User: The target is dihydrofolate reductase from Bacillota: MKNLYMIVAMTEKTRAIGKNNDMLYHLPEDLKYFKQTTQGHTIVIGYNTYMSFPKRPLPNRKNIVLTRKNRVIEGVEILHSIEEVLDYAKVHSEEQIFICGGDTIYEQFMPYVSKLYLTVIEEETPVEAEAFFPEVDTDVWKKTEENPSKEWNGTTPNYTFTVWEKR

The starting antibody Fv, with each chain numbered sequentially, is: VH: EVQLQQSGAELVRPGALVKLSCKASGFTVSSHYLHWVKQRPEQGLELIGWIRASIRQIIYDPKFQDKASITADTSSNTAYLQLSSLTSEDTAVYYCARLAMFGYLYWGQGTTLTVSS VL: DIKMTQSPSSMSASLGESVTITCKASRDISDALSWYQQKPWKSPKTLIYYADDLADGVPSRFSGSGSGQDYSLTISSLESDDTATYYCLQDYNLIFTFGSGTKLELK

Backbone model:
């Protein structure tokens, strides 16, 4: 799908990500990058990850929550399957659609997305994590942008903004 | 619901040691950044330090490096601030706070510490 | 160590007026700034986080603005309940620093 993307922050060695209502690291420049990149566009997010946000829905973008259960959330479109998201993307071909997790959502959408926005976190010692981003097969994916964050903030690991596209 | 319940007010003598507690509910204390903040009257707010046990990190503001000890107990879901060699300068309200996405802070109700001879 | 310079230190204003409080960071903090209201004997209450995001349950007459090093909190149409001390906080790094506070009183 040309208009379907993923966006995530993950650790370099283990591809660890936050799970449910937990962020793995506090990365203000990555949060700004996320906000700017998705603003004015559509996000697709799993129910538990959505409920972890301090403000819901995320402002200035369309929020789609993916859940198998019958739910009604004010200000949010509910979709129930991958197929419904793919149909939405097909009908709304002018929209840019960002898959924002959690972990099972990333795995399910990996075959269908055309672009990956990966913030890659360098850490000395892998943290204990319960959730991981899917393997990025470099035979399928080509890194097209790489922008290291040069401002070490003194309290969090270094990281690099990367963009990947299918070969 | 995220809540931080702090221990009750303390009245202690100079030179003593005190251990303040911050019990978390609605989240696992070890899996989040938990900050301790000091507020003296008319001095405003200042960070003491923070802990995130899941990544085995504890950081102190340099001026509290030799004053404070921050720990967390996963089994009781409680964070602790220990203050040593107490002086009148340590008389303050102490807050714990949990950092969430986008820099949102959940605050405890505060613990008043009075150091008096 | 990121210094936050908050001004003014105190102010008086009338019901219905609009007031603005400013914070300047000693470096670019990438919108990692929040605003807190504190009433006597109470813990701080989040008003604004991430420069301009309004916390749930906070009236829309509170607004945040700014970027880079310069940030503002605006309170439009002041109400009696707004009498408090206001602080900014940077979370660009986890060694938080706070503005010195602004005590707002109604005339």
């Amino acid at each position: 799908m040309k208009n379907l993307y993923m966006i995530v922050a993950m650790t370099e060695k283990t591809r660890a990500i936050g799970k449910n209502n937990d962020m793995l690291y506090h990365l203000p420049e990555d949060l700004k990058y996320f906000k700017q990149t998705t603003q004015g566009h559509t996000i697709v997010i799993g129910y538990n990850t959505y409920m972890s946000f301090p403000k819901r829905p995320l402002p200035n973008r369309k929020n789609i929550v993916l859940t198998r259960k019958n739910r009604v959330i004010e200000g949010v479109e509910i979709l129930h399957s991958i197929e419904e998201v793919l149909d939405y993307a097909k009908v709304h071909s002018e929209e840019q659609i960002f898959i924002c997790g959690g972990d099972t959502i990333y795995e399910q959408f990996m075959p269908y997305v055309s672009k990956l926005y990966l913030t890659v976190i360098e850490e000395e010692t892998p943290v204990e994590a319960e959730a991981f981003f899917p393997e990025v097969d470099t035979d399928v994916w080509k890194k097209t942008e790489e922008n290291p964050s040069k401002e070490w903030n003194g309290t969090t690991p270094n990281y690099t903004f990367t963009v990947w596209e299918k070969r | 619901e995220v809540q931080l319940q702090q221990s009750g007010a303390e009245l202690v003598r100079p030179g003593a040691l005190v251990k303040l507690s911050c019990k978390a509910s609605g989240f696992t204390v070890s899996s989040h950044y938990l900050h301790w903040v000091k507020q003296r009257p008319e001095q405003g707010l200042e960070l003491i330090g923070w802990i995130r046990a899941s990544i085995r990190q504890i950081i102190y503001d340099p001026k509290f490096q030799d004053k404070a000890s921050i720990t967390a107990d996963t089994s009781s879901n409680t964070a602790y601030l220990q203050l040593s060699s107490l002086t009148s300068e340590d008389t303050a309200v102490y807050y714990c706070a949990r950092l969430a996405m986008f820099g949102y802070l959940y605050w405890g109700q505060g613990t008043t510490l009075t150091v008096s001879s | 160590d990121i210094k936050m310079t908050q001004s003014p230190s105190s102010m008086s204003a009338s019901l219905g007026e609009s007031v603005t409080i400013t914070c300047k960071a000693s470096r670019d903090i990438s919108d990692a700034l929040s605003w807190y209201q504190q009433k006597p004997w109470k813990s701080p209450k989040t008003l604004i986080y991430y420069a301009d995001d309004l916390a749930d349950g906070v009236p829309s007459r509170f607004s945040g603005s700014g970027s880079g090093q310069d940030y503002s909190l605006t309170i439009s149409s002041l109400e009696s309940d707004d009498t408090a001390t206001y602080y900014c906080l940077q979370d660009y790094n986890l060694i938080f620093t706070f503005g010195s506070g602004t005590k707002l009183e109604l005339k």

Model: All structures and binding effects here are computed predictions, not experimental findings.

User: What do heavy G26→Y, heavy Y104→N and light Y92→D do?

Model: This mutant ranks far worse than the start, our reference, and has no reliable pose. Heavy G26 has no steady contact, but heavy Y104 rests on target P54, and light Y92 meets target P28, E29, E151 and N153. Losing those rings may be responsible.

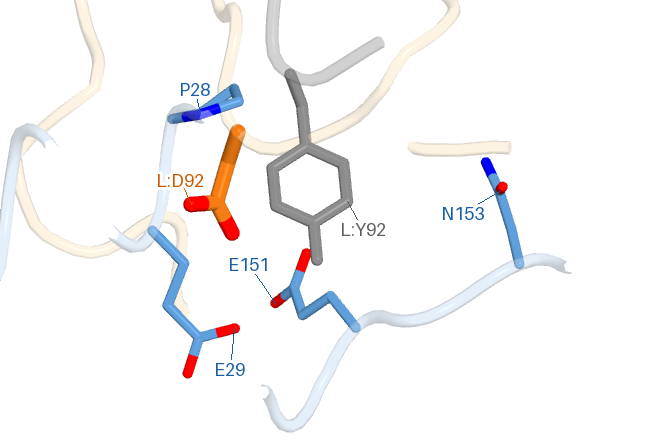
Light Y92→D, old side chain gray and new orange, with target P28, E29, E151 and N153 in blue. Here and below, any dashes link polar atoms that lie close in one sampled model; a bond that most other predictions lack is treated as absent in the text.

User: And heavy G26→E, S31→T and Y33→K?

Model: Predicted affinity is far lower, and the binding geometry is uncertain. In the reference, heavy S31 grazes target D22 and heavy Y33 lies against target H26. A flexible, charged lysine may replace that ring poorly, though no mutation is isolated.

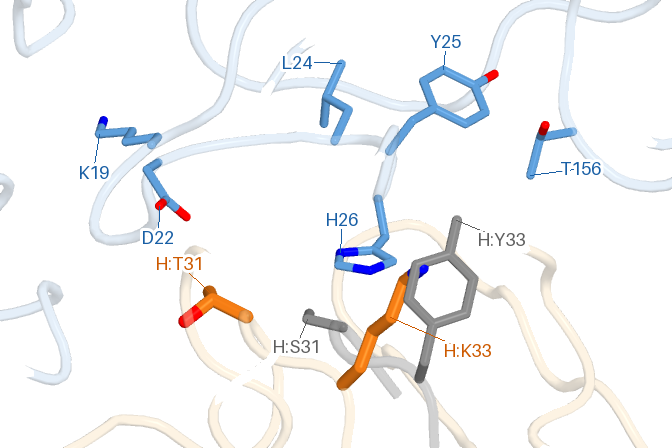
Heavy Y33→K and S31→T near target D22, Y25 and H26.

User: What about heavy H32→S, heavy M101→R and light N93→G?

Model: The mutant ranks about the same. Heavy R101 keeps methionine's contact with target F53 and trades packing on M23 for hydrogen bonds to N20 and S52. Heavy S32 loses a bond to target N21, and light G93 only brushes target N153. Gains and losses may cancel.

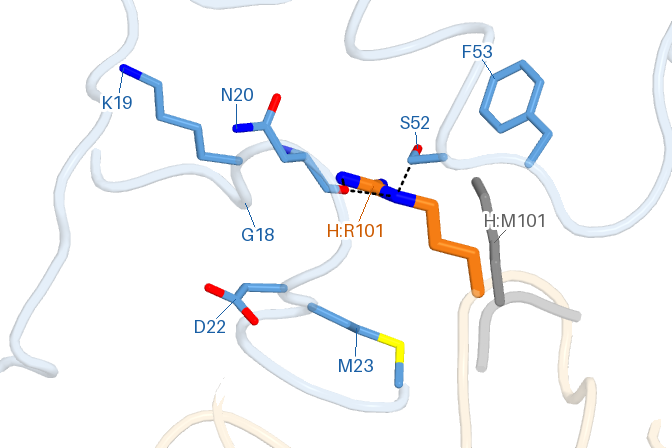
Heavy M101→R among target N20, M23, S52 and F53.

User: How do heavy S30→R and S31→R fare?

Model: Predicted affinity is essentially unchanged. The serines hardly reach the target, whereas heavy R30 forms a salt bridge with target E128, and heavy R31 with target D22 and E130. The cost of stripping water from these charges may offset their attraction.

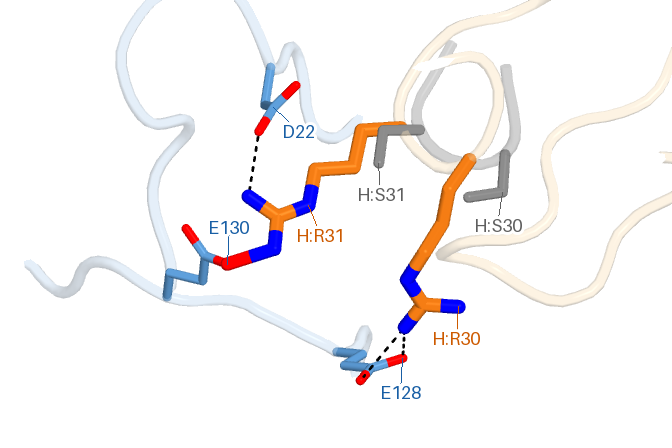
Heavy S30→R and S31→R with target D22, E128 and E130.

User: Heavy S31→L with light D52→A?

Model: It ranks level with the reference, still the start. Neither new residue holds a contact. Light D52's salt bridge to target K35 disappears, while one from heavy R98 to target D22 appears and may compensate.

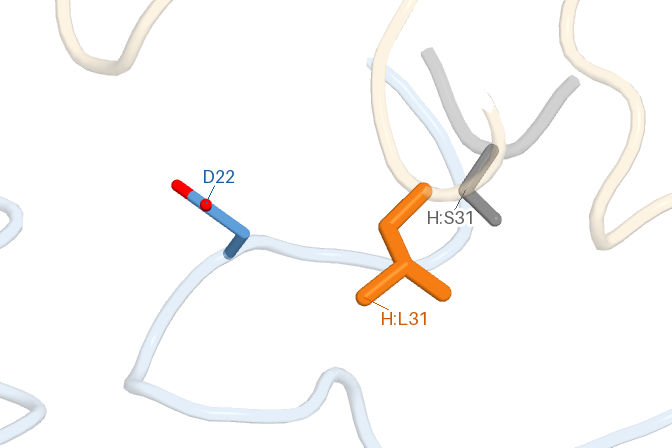
Heavy S31→L beside target D22.

User: What happens with light A32→W and N93→T?

Model: The mutant ranks far worse and cannot be placed with confidence. Light A32 originally sits against target P28, and light N93 against target N153. Tryptophan may be too bulky for the alanine's space.

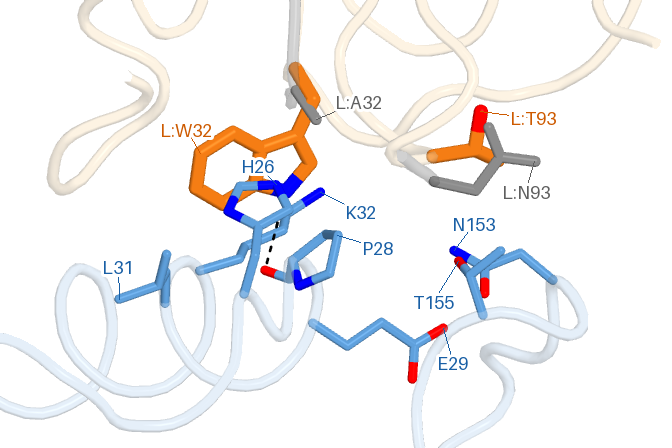
Light A32→W and N93→T near target P28 and N153.

User: And heavy Y33→D, heavy L99→P and light Y50→V?

Model: Predicted affinity is far lower, with no dependable pose. Heavy Y33 and L99 normally pack against target H26, while light Y50 covers target L31, K32 and K35 and hydrogen-bonds to that helix's backbone. The mutations plausibly disrupt both patches.

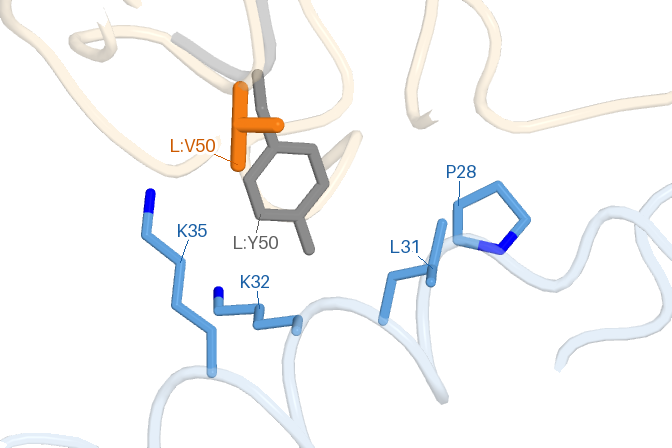
Light Y50→V, overlaid on the reference pose, with target P28, L31, K32 and K35.

User: What of heavy Y33→F, heavy L99→F and light S30→D?

Model: This ranks far worse, and its contacts are unresolved. Both heavy mutations alter the packing around target H26, so hydrophobicity alone may not suffice there. However, light S30 skims target E29, which an aspartate could repel.

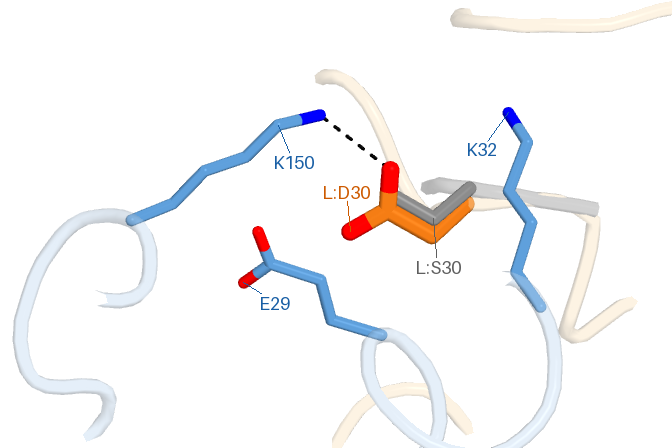
Light S30→D with target E29, K32 and K150.

User: Heavy Y33→K with heavy L99→T?

Model: Predicted affinity is again far lower, and no convincing pose emerges. Only two residues change, both touching target H26 in the reference, which strengthens the inference that this packing matters.

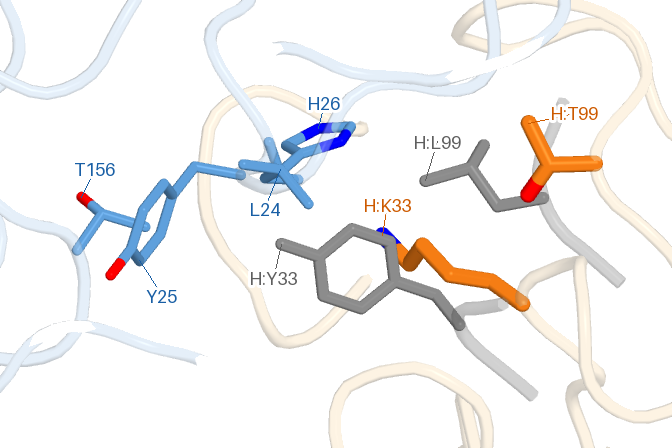
Heavy Y33→K and L99→T around target Y25 and H26.

User: How about heavy S31→R, R52→K and S54→T?

Model: The mutant ranks better and becomes the reference. Heavy R31 gains a salt bridge to target E130, and heavy T54 a backbone hydrogen bond to target E128. Heavy K52 keeps arginine's bonds to the target's M23 and L24 backbone but loses its bridge to D22. Heavy R31 also appears in a neutral mutant, so the benefit may depend on its companions.

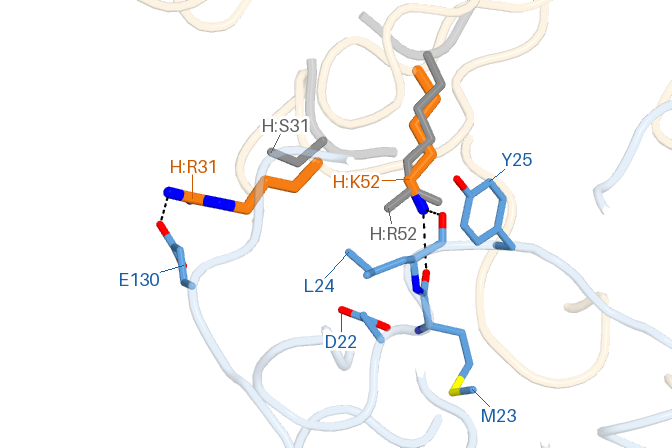
Heavy R52→K and S31→R with target D22, M23, L24 and E130.

User: What do heavy S30→R and A100→T do from there?

Model: Predicted affinity is higher, so both carry forward. Neither old residue has a steady contact; now heavy R30 pairs with target E128, and heavy T100 lightly touches target M23 and P54. Heavy Y33 also gains packing on target M23. Charge matching and closer fit may both contribute.

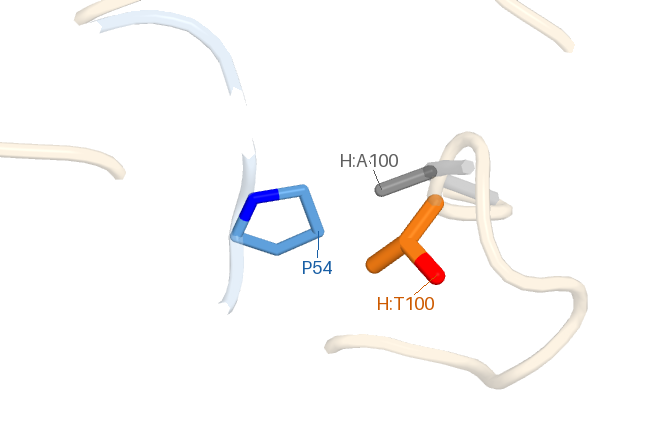
Heavy A100→T beside target P54.

User: And light A32→G with light Y49→L?

Model: That ranks worse. Light A32 touches target P28 and light Y49 touches target K55 in the reference, and both contacts vanish. The smaller replacements probably fall short of the surface.

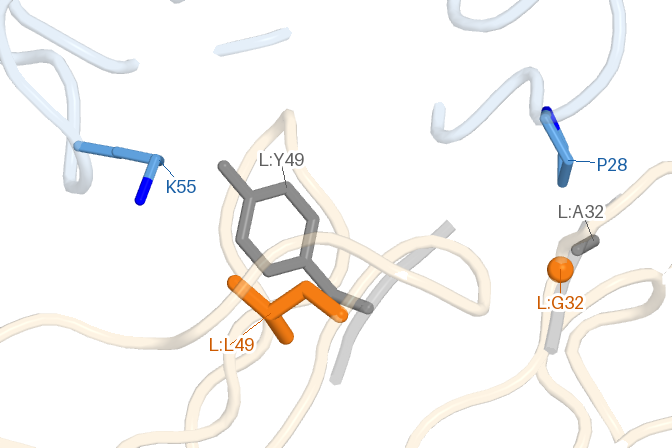
Light Y49→L and A32→G with target K55 and P28.

User: What about heavy I55→L and light L94→D?

Model: This mutant ranks better and is the new reference. Heavy L55 retains the contacts with target Y25 and V127. Light D94 gives up leucine's contact with target H26, keeps the bond to T155's backbone, and adds packing on G154 and a bond to T155's side chain. A hydrogen-bond acceptor seems to suit this polar loop, though either mutation could contribute.

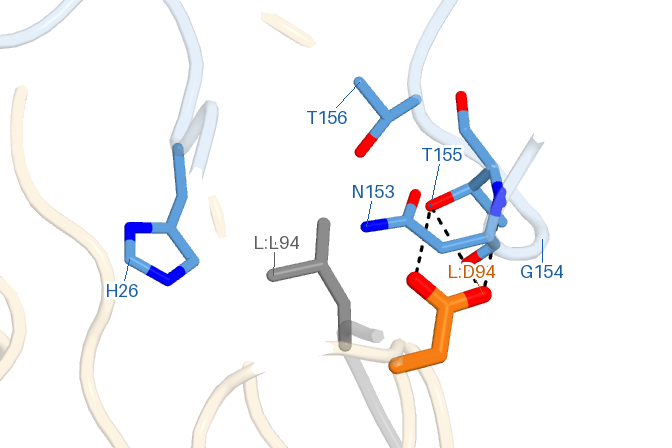
Light L94→D near target H26, G154 and T155.

User: Heavy L99→Y, heavy F102→L and light Y92→G?

Model: Predicted affinity is far lower, without a trustworthy pose. In the reference, heavy L99 meets target M23 and H26, heavy F102 nestles among target F53, P54, K55 and L58, and light Y92 covers target P28 and E29. Crowding the first site or underfilling the others could explain it.

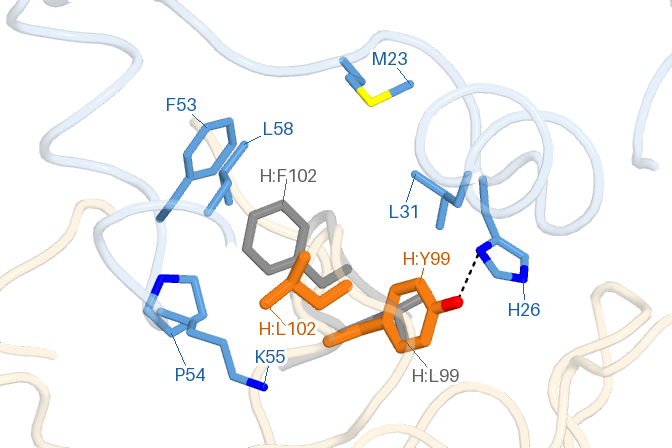
Heavy F102→L and L99→Y with target M23, H26, F53 and L58.

User: And heavy M101→R with light D91→Y?

Model: It ranks worse. Heavy R101 leaves methionine's partners, target F53 and P54, for N21 and M23, and neighboring heavy T100 and F102 lose some packing. Light Y91 swaps a side-chain hydrogen bond to target H26 for packing. Since an earlier mutant tolerates heavy R101, the cause may be light Y91 or the changed surroundings.

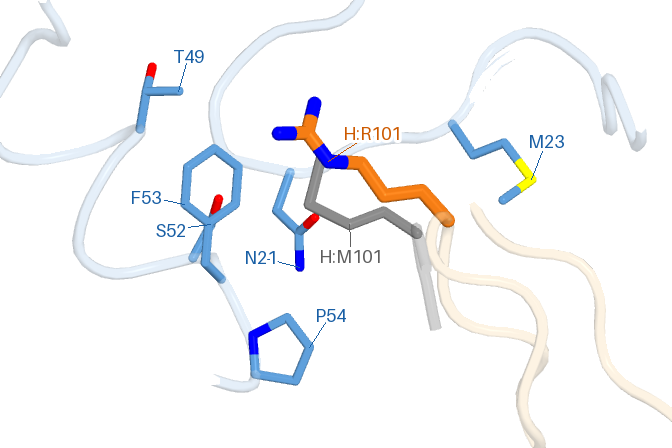
Heavy M101→R among target N21, M23, F53 and P54.

User: Which design is best overall?

Model: The reference carrying heavy S30→R, S31→R, R52→K, S54→T, I55→L and A100→T, plus light L94→D. It ranks far better than the start, with a confidently predicted interface: VH: EVQLQQSGAELVRPGALVKLSCKASGFTVRRHYLHWVKQRPEQGLELIGWIKATLRQIIYDPKFQDKASITADTSSNTAYLQLSSLTSEDTAVYYCARLTMFGYLYWGQGTTLTVSS VL: DIKMTQSPSSMSASLGESVTITCKASRDISDALSWYQQKPWKSPKTLIYYADDLADGVPSRFSGSGSGQDYSLTISSLESDDTATYYCLQDYNDIFTFGSGTKLELK

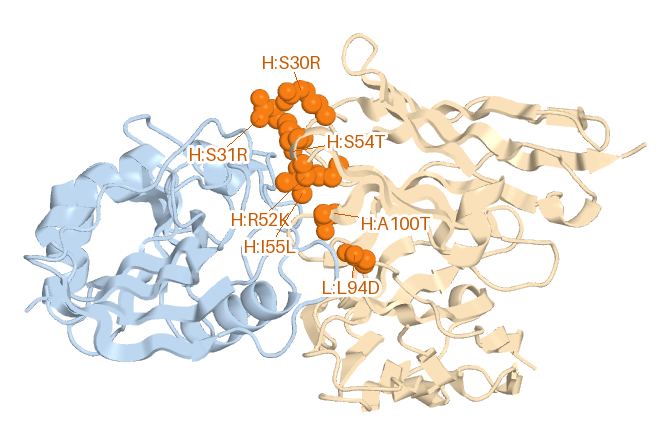
The final complex, target pale blue and binder pale orange, with mutated side chains as orange spheres.

User: What does this target want from a binder?

Model: The predictions favor a closely fitted aromatic and hydrophobic core: heavy Y33 and L99 around target M23 and H26, heavy F102 against target F53 and L58, and light Y50 and Y92 along the target helix from P28 to K35.

Around it, they favor arginines at heavy 30 and 31 facing target D22, E128 and E130, heavy K52 bonding to the target backbone, and aspartates at light 91 and 94 bonding to target H26 and T155. Extra salt bridges alone do not guarantee higher predicted affinity.

They disfavor mutants that replace the core residues, shorten light Y49, or swap light A32 for glycine or tryptophan. Because the mutations come in groups, each single-position preference remains an inference.